# Nanobody substitutions against an Undibacterium Hpt domain

A proline set within a helix, surrounded by leucines and an isoleucine, marks this site on an Hpt domain-containing protein from Undibacterium. All structures here were modelled, and whether a change helped or hurt binding was computed, never checked at the bench.

Target sequence: MPAFNYAAALQAADPEIIDIMAAPFLAALPQYLQDIETAASEQRHSDLRRHAHTLKGLAGNFGAEPIVSLSHTIEELGKQEQSAEAQPLLTTLKNELREFITVLSASA

Starting nanobody: QVQLVESGGGLVQAGGSLTLSCVASGRTSSVDAMGWFRQAPGKEREFVAAILRFLDPTNYADSVKGRFTISRDDAKNTVYLQMNSLKPEETAVYYCAAKNANRLRRNVSGYKYWGQGTQVTVSS

Folding the sequences together gives this model.
């Protein structure tokens, strides 16, 4: 699959939503990732499901589909009490977040 | 408050390389972004590169892409600028800058903390 184009996704999104949501999302994102990592490493299934669900919804506001898809998979692993299986997905999630943040945080 | 101290400037031949360092001290836990700007004589301070602490995303001025690399060492509160294939027009005072927002903006006004600068001179 070709690499996802986050810049194109942001151009297609509602610019008023992007203007309002970007700063609070970027400010909170380190905590969202930490919560997912901690829940996965400590196998806190309900917490993992909840935190992944939150990230999924927030990423969706920006059209960040690879992050939405990864978050959905992690959410499902939490629901199935298979939280340890989320660990390999966290590396991919971080790479996608880095690519998305590069685009989102540099826009102005 | 945050203090920034640059080092590594000097004289280098065109085509040469130089590494700048910027050490942050003070309330560094609030620093989310660090970057480099430069100011040639008679010109305005211009953006060179920036990096975020979270996941190390980077932003570069078009004129330096592919030649300069910004990086950081979180344990040392230090940001580096590796400058390769230097050109005489890159002679300038290079300034380290920092801010407490998770953004890679290029504008000078977005950066709250500044170092005193280090001179880079590229001879032809």
């Amino acid at each position: 699959m070709p690499a996802f184009n986050y810049a194109a996704a942001l151009q297609a999104a509602d610019p008023e939503i992007i203007d309002i949501m970007a700063a609070p999302f970027l400010a909170a994102l380190p905590q969202y990732l930490q919560d997912i990592e901690t829940a996965a490493s400590e196998q806190r299934h309900s917490d993992l499901r909840r935190h992944a669900h939150t990230l999924k919804g927030l990423a969706g506001n920006f059209g960040a589909e690879p992050i939405v898809s990864l978050s959905h998979t992690i959410e499902e692993l939490g629901k199935q009490e298979q939280s340890a299986e989320a660990q390999p997905l966290l590396t991919t999630l971080k790479n996608e977040l880095r690519e998305f943040i590069t685009v989102l945080s540099a826009s102005a | 408050q945050v203090q920034l101290v640059e080092s590594g400037g000097g004289l280098v031949q065109a085509g040469g390389s130089l590494t700048l360092s910027c050490v942050a001290s003070g309330r560094t836990s609030s620093v989310d972004a660090m970057g480099w700007f430069r100011q040639a004589p008679g010109k305005e301070r211009e953006f060179v590169a920036a990096i975020l602490r979270f996941l190390d995303p980077t932003n570069y001025a078009d004129s330096v892409k592919g030649r300069f690399t910004i990086s950081r060492d979180d344990a040392k509160n230090t940001v580096y600028l590796q400058m390769n294939s230097l050109k005489p027009e890159e002679t300038a005072v290079y300034y380290c800058a920092a801010k407490n927002a998770n953004r890679l903006r290029r504008n000078v006004s977005g950066y709250k903390y500044w170092g005193q600068g280090t001179q880079v001179t590229v001879s032809s």

Numbering is sequential along each chain, with no antibody scheme applied. All substitutions were in the nanobody, and each variant was built on and compared with the best design so far, called the baseline.

Initially, the nanobody's CDR2 loop covered the patch around target Pro30 and Ile101, while CDR3 reached target Leu26 and the C-terminal end of the chain.

## Leucine 55 to aspartate, arginine 103 to asparagine, leucine 104 to asparagine

In CDR2, Leu55 rested against target Lys94, Leu97 and Arg98, with a backbone hydrogen bond to Arg98. In CDR3, Arg103 touched target Leu26 and Ser105 and hydrogen-bonded to the Ser105 and Ser107 backbones. Binder Leu104 touched target Ala106 and paired backbones with Ser105.

The variant ranked lower, with no reliable pose. Although aspartate might seem suited to lysine and arginine, their long hydrocarbon stems may prefer a nonpolar neighbor.

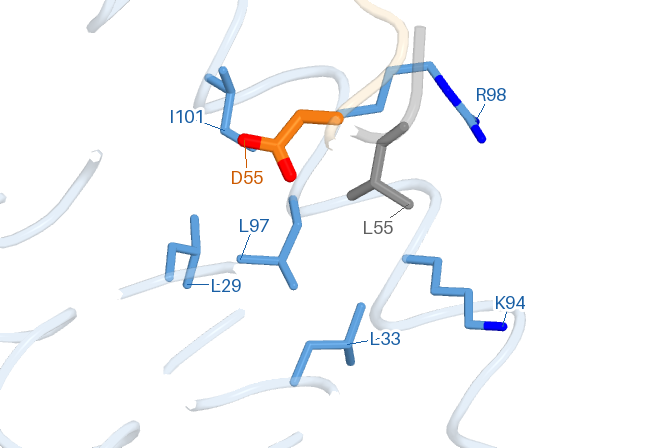
Leucine 55 to aspartate near target Lys94 and Arg98, overlaid on the baseline pose (old side chain gray, new orange, target blue). Here and below, any dashes link polar atoms that lie close in one sampled model; the description keeps to bonds found in a majority of the models.

## Leucine 55 to histidine, proline 57 to valine, leucine 104 to alanine

Pro57 in CDR2 lay against target Arg98, Ile101 and Thr102, while the leucines touched the Lys94 patch and Ala106, respectively. Predicted affinity decreased, and the docking became uncertain. Polar histidine and small alanine may both have weakened nonpolar packing.

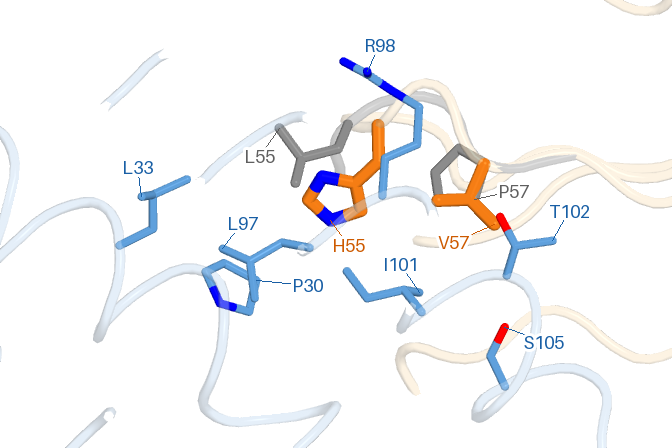
Leucine 55 to histidine and proline 57 to valine near target Arg98 and Ile101, overlaid on the baseline pose.

## Leucine 55 to isoleucine, asparagine 102 to tyrosine, arginine 103 to serine

Asn102 in CDR3 touched target Leu26 and hydrogen-bonded to its backbone. Leu55 met target Arg98, and Arg103 spanned Leu26 and Ser105. The predicted effect was negative. No dependable pose emerged, perhaps because serine is too short to cover Leu26 and tyrosine cannot mimic asparagine's amide.

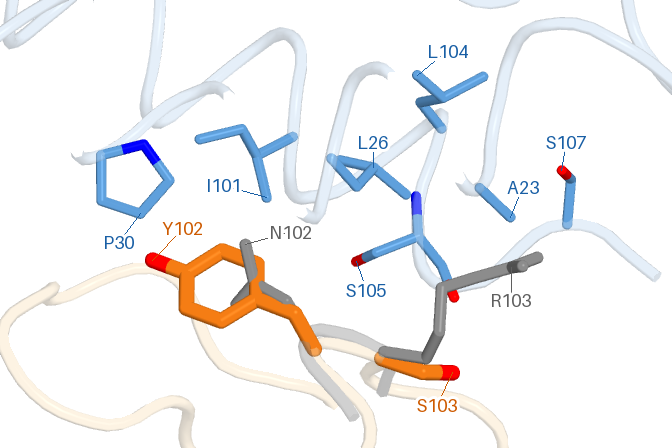
Asparagine 102 to tyrosine and arginine 103 to serine near target Leu26, overlaid on the baseline pose.

## Leucine 52 to methionine, phenylalanine 54 to isoleucine

Within CDR2, Leu52 only grazed target Ile101 and Ser105, whereas Phe54 sat among Leu29, Pro30, Leu33 and Ile101. This pair scored below the baseline and could not be placed confidently. Isoleucine is hydrophobic but lacks the flat ring that probably suits this patch.

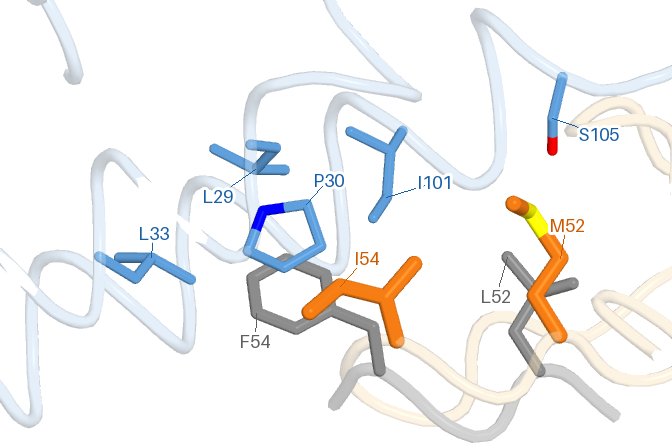
Phenylalanine 54 to isoleucine and leucine 52 to methionine near target Pro30 and Ile101.

## Leucine 52 to isoleucine, phenylalanine 54 to lysine

The same two residues were replaced, one skimming target Ile101 and the other covering Pro30 and its neighbors. Predicted affinity decreased, with no trustworthy pose. Burying a lysine charge among hydrocarbon side chains would likely be costly.

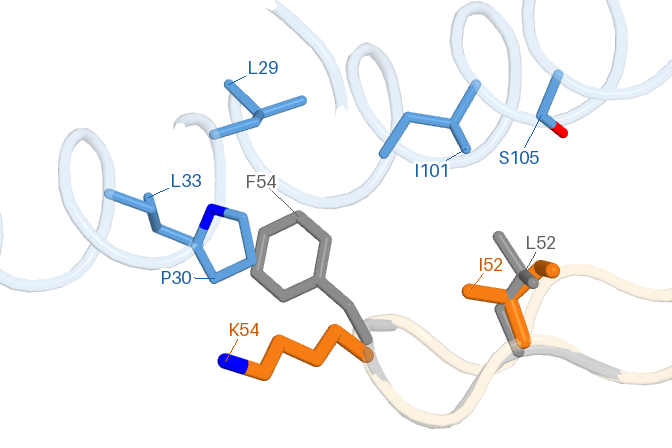
Phenylalanine 54 to lysine and leucine 52 to isoleucine near target Leu29 and Leu33, overlaid on the baseline pose.

## Leucine 55 to glycine, threonine 58 to valine, leucine 104 to phenylalanine

Thr58 in CDR2 brushed target Thr102, and the leucines met the Lys94 patch and Ala106. The combination ranked lower and left the binding mode unresolved. Glycine removes the side chain entirely and may also have loosened the loop.

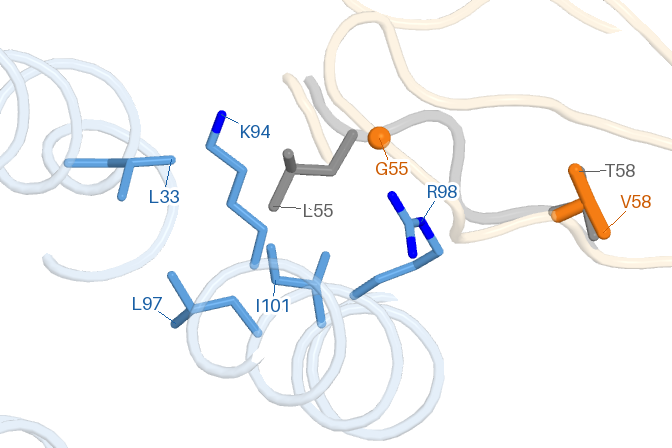
Leucine 55 to glycine and threonine 58 to valine near target Leu97 and Arg98, overlaid on the baseline pose.

## Phenylalanine 54 to tyrosine, proline 57 to isoleucine, arginine 105 to tyrosine

Phe54 and Pro57 both touched target Ile101, while Arg105 in CDR3 just reached target Ser105. The predicted effect was negative, without a credible pose. Tyrosine's hydroxyl at position 54 may have lacked a partner in the nonpolar patch.

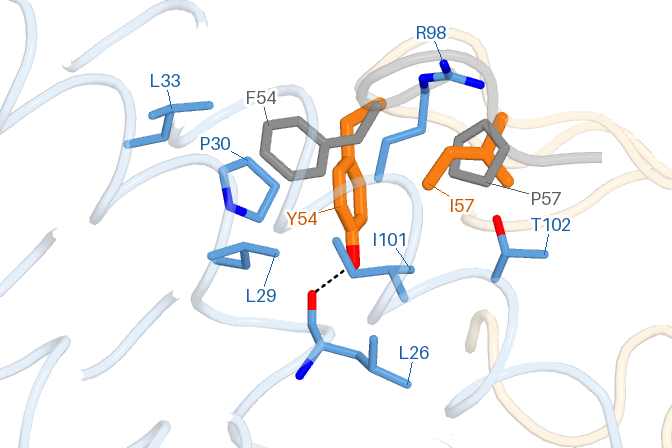
Phenylalanine 54 to tyrosine and proline 57 to isoleucine near target Pro30 and Ile101.

## Aspartate 32 to asparagine, asparagine 102 to glutamine, leucine 104 to isoleucine

Asp32 in CDR1 had no lasting target contact. Asn102 bonded to target Leu26, and binder Leu104 to Ser105. The variant scored below the baseline, and its placement was uncertain. Glutamine's extra carbon could have pushed the amide out of hydrogen-bonding position.

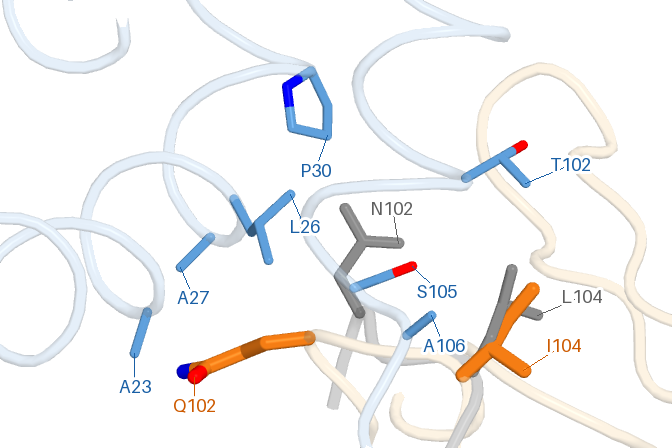
Leucine 104 to isoleucine and asparagine 102 to glutamine near target Leu26 and Ala106.

## Leucine 52 to isoleucine, phenylalanine 54 to tyrosine, leucine 104 to isoleucine

The original residues met target Ile101 lightly, the Pro30 patch and Ala106, respectively. Conservative as the set looked, it ranked lower and gave no reliable pose. Tyr54 again came under suspicion, though it was not isolated.

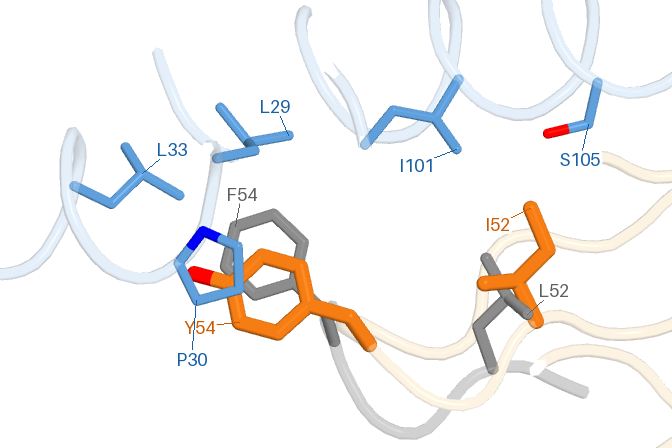
Phenylalanine 54 to tyrosine and leucine 52 to isoleucine near target Pro30 and Leu33.

## Proline 57 to aspartate, asparagine 59 to valine, leucine 104 to isoleucine

Pro57 leaned on target Arg98, Ile101 and Thr102. Binder Leu104 touched target Ala106, which Asn59 in CDR2 only grazed. Predicted affinity decreased, and no pose was convincing. A carboxylate beside Ile101 plausibly cost more than nearby Arg98 could repay.

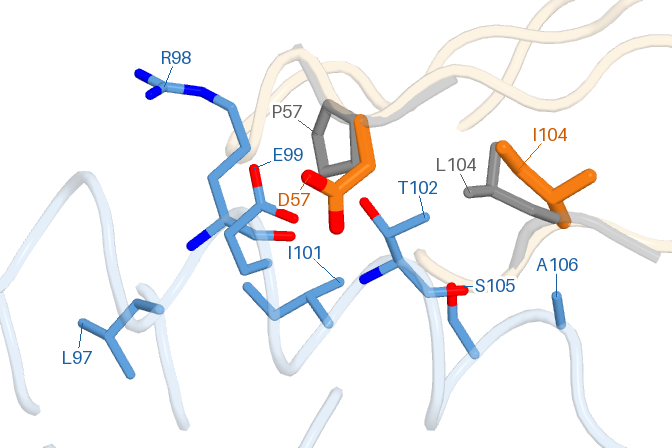
Proline 57 to aspartate and leucine 104 to isoleucine near target Ile101 and Ala106, overlaid on the baseline pose.

## Arginine 53 to lysine, proline 57 to isoleucine, leucine 104 to isoleucine

Arg53 in CDR2 had no persistent target contact. Pro57 touched target Arg98, Ile101 and Thr102, and binder Leu104 met Ser105 and Ala106. The variant ranked higher and became the baseline, carrying all three substitutions forward.

Lys53 made no steady contact either, Ile57 kept target Arg98 and Ile101, and Ile104 only skimmed Ser105. Arg103 gained a hydrogen bond to the target's Leu104 backbone, while Phe54 lost Ile101 and Leu55 lost Leu97. These contacts do not explain the gain, and both isoleucines had appeared in lower-ranked combinations.

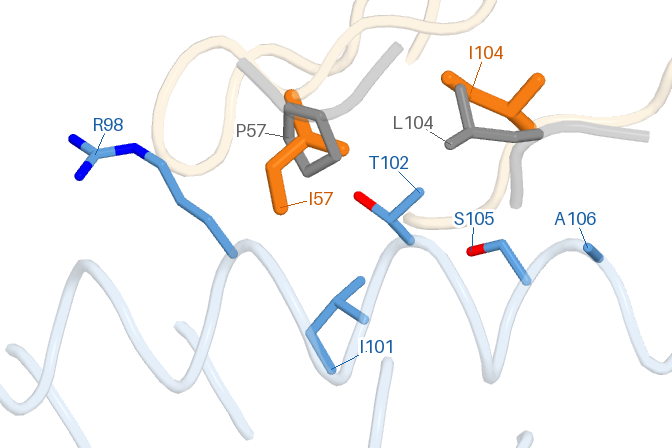
Proline 57 to isoleucine and leucine 104 to isoleucine near target Ile101 and Ser105.

## Phenylalanine 54 to tryptophan, leucine 55 to isoleucine, arginine 103 to serine

Phe54 now covered target Leu29, Pro30 and Leu33, and Leu55 met Lys94 and Arg98. Arg103 touched target Leu26 and Ser105, bonded to the Leu104 backbone and formed a salt bridge with Asp19.

Predicted affinity decreased sharply, with no dependable pose. Tryptophan may have been too bulky, isoleucine wrongly branched or serine too short.

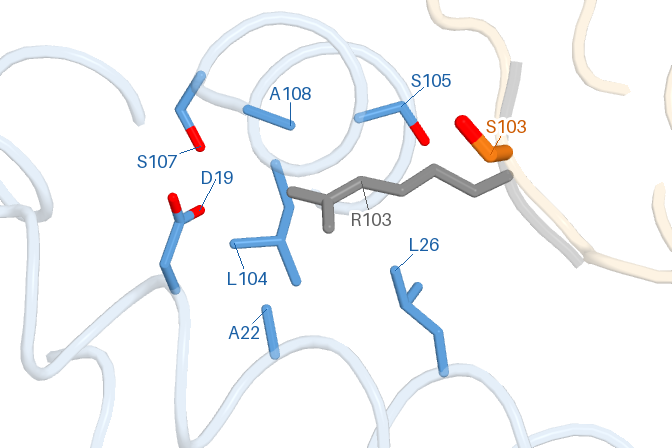
Arginine 103 to serine near target Asp19 and Leu26, overlaid on the baseline pose.

## Leucine 55 to lysine, isoleucine 57 to proline

Both residues touched target Arg98, with Leu55 also on Lys94 and Ile57 on Ile101. The pair scored far below the baseline and could not be docked confidently. Lysine would face two positive target residues, making repulsion a reasonable guess.

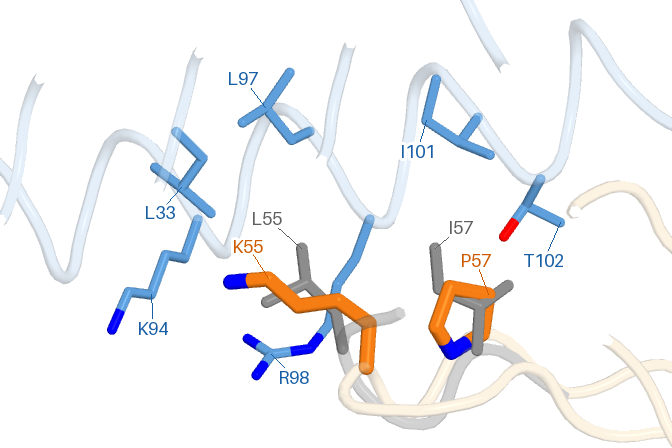
Isoleucine 57 to proline and leucine 55 to lysine near target Lys94 and Arg98, overlaid on the baseline pose.

## Phenylalanine 54 to lysine, leucine 55 to histidine

These neighbors together covered the surface from target Pro30 to Arg98. The predicted effect was strongly negative, and the pose was unresolved. Making both polar probably stripped CDR2 of its main hydrophobic anchor.

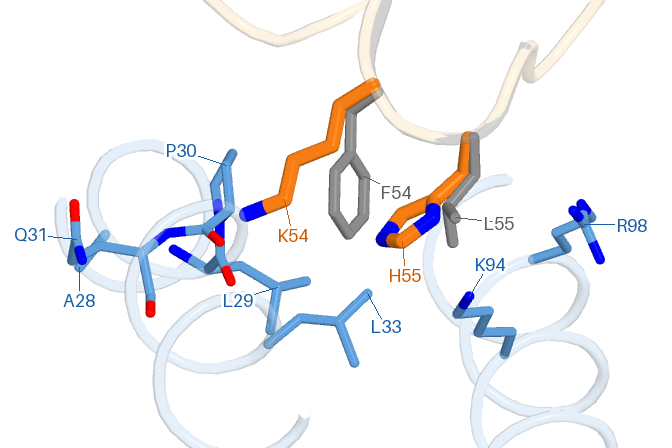
Leucine 55 to histidine and phenylalanine 54 to lysine near target Pro30 and Lys94, overlaid on the baseline pose.

## Leucine 55 to glycine, asparagine 102 to valine, isoleucine 104 to leucine

Leu55 lay on target Lys94 and Arg98, Asn102 bonded to the Leu26 backbone, and Ile104 brushed Ser105. This variant ranked much lower, without a trustworthy pose. Glycine offers no side-chain packing and valine no side-chain hydrogen bond, so both loops may have suffered.

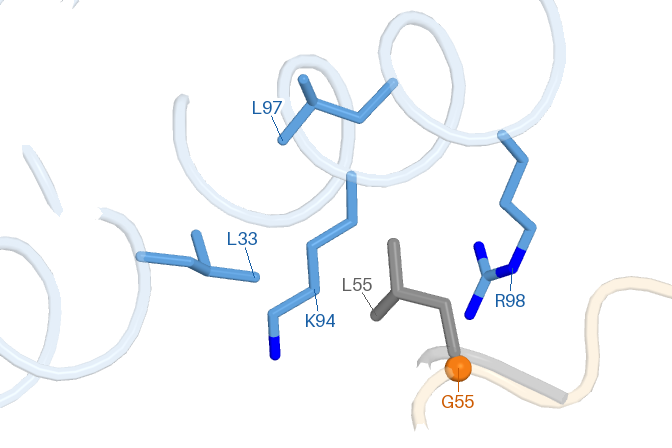
Leucine 55 to glycine near target Lys94 and Arg98, overlaid on the baseline pose.

## Isoleucine 57 to proline, arginine 103 to glycine

Ile57 touched target Arg98 and Ile101, while Arg103 reached Asp19, Leu26, Leu104 and Ser105. Predicted affinity decreased.

Pro57 met target Ile101 and Thr102, and Phe54 regained Ile101. Gly103, however, held no steady contact, and Asn102 lost its bond to Leu26. Emptying position 103 likely unsettled this part of CDR3.

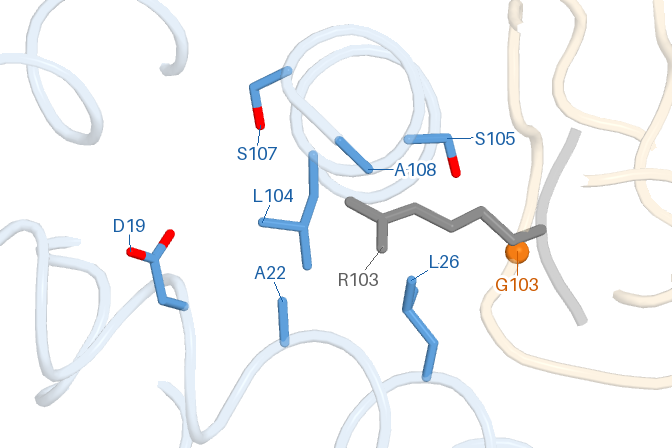
Arginine 103 to glycine near target Asp19, Leu26 and Ser105.

## Leucine 55 to methionine, asparagine 102 to leucine, isoleucine 104 to threonine

The old residues met target Lys94 and Arg98, the Leu26 backbone and, faintly, Ser105. The variant scored below the baseline.

Met55 preserved leucine's contacts. Thr104 formed hydrogen bonds with target Ser105, and Arg103 added bonds to the Ser105 and Ser107 backbones. Leu102 lay against target Leu26 and Pro30 but gave up asparagine's hydrogen bond, which may have outweighed the additions.

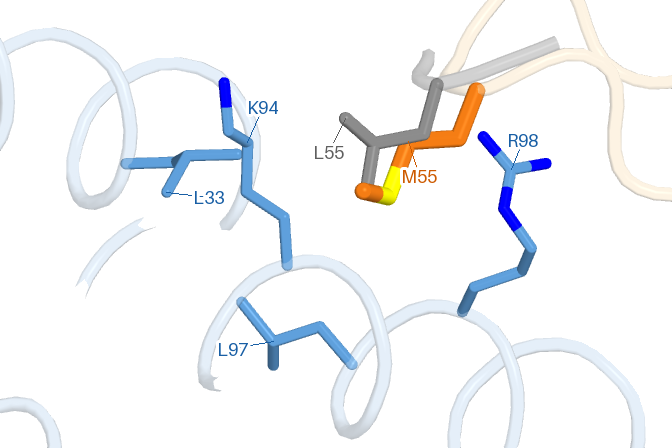
Leucine 55 to methionine near target Lys94, Leu97 and Arg98.

## Methionine 34 to threonine, arginine 103 to isoleucine

Met34 in CDR1 had no lasting target contact. Arg103 paired with target Asp19, touched Leu26 and Ser105, and bonded to the Leu104 backbone. Predicted affinity increased greatly, and both substitutions entered the baseline.

Ile103 nestled against target Leu26, Leu104 and Ser105. Binder Arg105 took over the Asp19 salt bridge and the bond to the target's Leu104 backbone, and Phe54 regained Ile101. The loop apparently gained a better hydrophobic fit while keeping its polar links. Thr34 made no steady contact, but an indirect contribution could not be excluded.

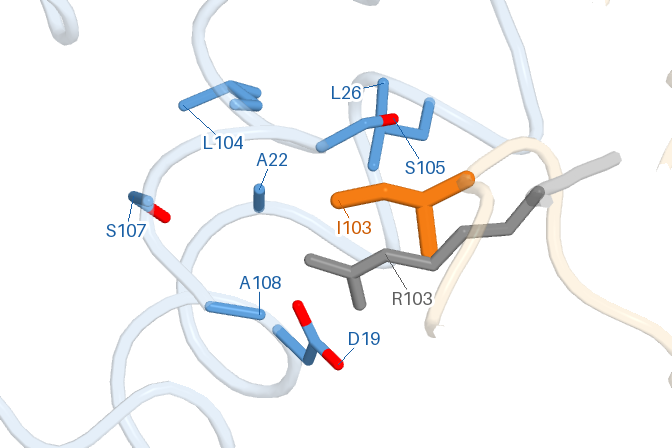
Arginine 103 to isoleucine near target Asp19, Leu26 and Leu104.

## Asparagine 102 to tyrosine, asparagine 107 to arginine, glycine 110 to aspartate

Asn102 touched target Leu26 and bonded to its backbone. Asn107 and Gly110, further along CDR3, had no persistent target contacts. The predicted effect was negative.

Tyr102 spread over target Leu26, Ala27 and Pro30 without the hydrogen bond, and neither new charged residue engaged the target steadily. As with Leu102, broader packing seemed a poor trade for that bond, although the other substitutions may have contributed.

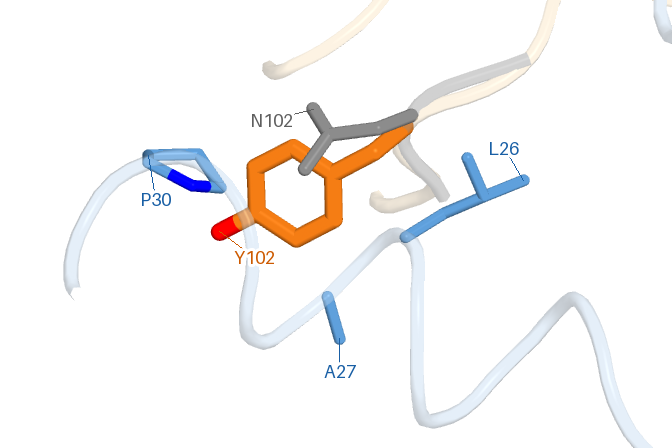
Asparagine 102 to tyrosine near target Leu26, Ala27 and Pro30.

## The overall best design

The best design combined methionine 34 to threonine, arginine 53 to lysine, proline 57 to isoleucine, arginine 103 to isoleucine and leucine 104 to isoleucine. It ranked far higher than the starting nanobody, with moderate confidence in its predicted interface.

Final sequence: QVQLVESGGGLVQAGGSLTLSCVASGRTSSVDATGWFRQAPGKEREFVAAILKFLDITNYADSVKGRFTISRDDAKNTVYLQMNSLKPEETAVYYCAAKNANIIRRNVSGYKYWGQGTQVTVSS

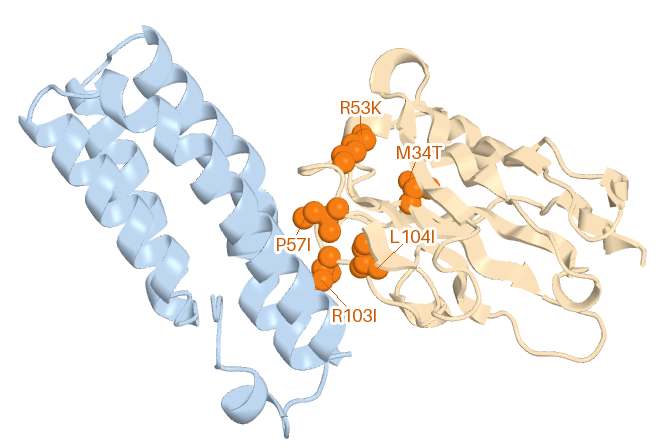
The final complex, with the target pale blue, the nanobody pale orange and side chains differing from the start as orange spheres.

## What the predictions favored at this site

In CDR2, the predictions favored Phe54 on target Leu29, Pro30, Leu33 and Ile101, Leu55 against Lys94 and Arg98, and nonpolar Ile57 against Arg98 and Ile101. In CDR3, they favored Asn102 bonding to the target's Leu26 backbone, hydrophobic Ile103 between target Leu26 and Leu104, and Arg105 pairing with Asp19. Position 104 contributed a backbone hydrogen bond to target Ser105, with no clear side-chain preference.

Because substitutions always came in groups, individual preferences remained inferences. Even so, every variant that replaced Phe54, Leu55 or Asn102 ranked lower. The predictions argued against charge at 54, 55 or 57, a different ring at 54, glycine at 55, a small or short polar residue at 103, and trading the hydrogen bond at 102 for bulk.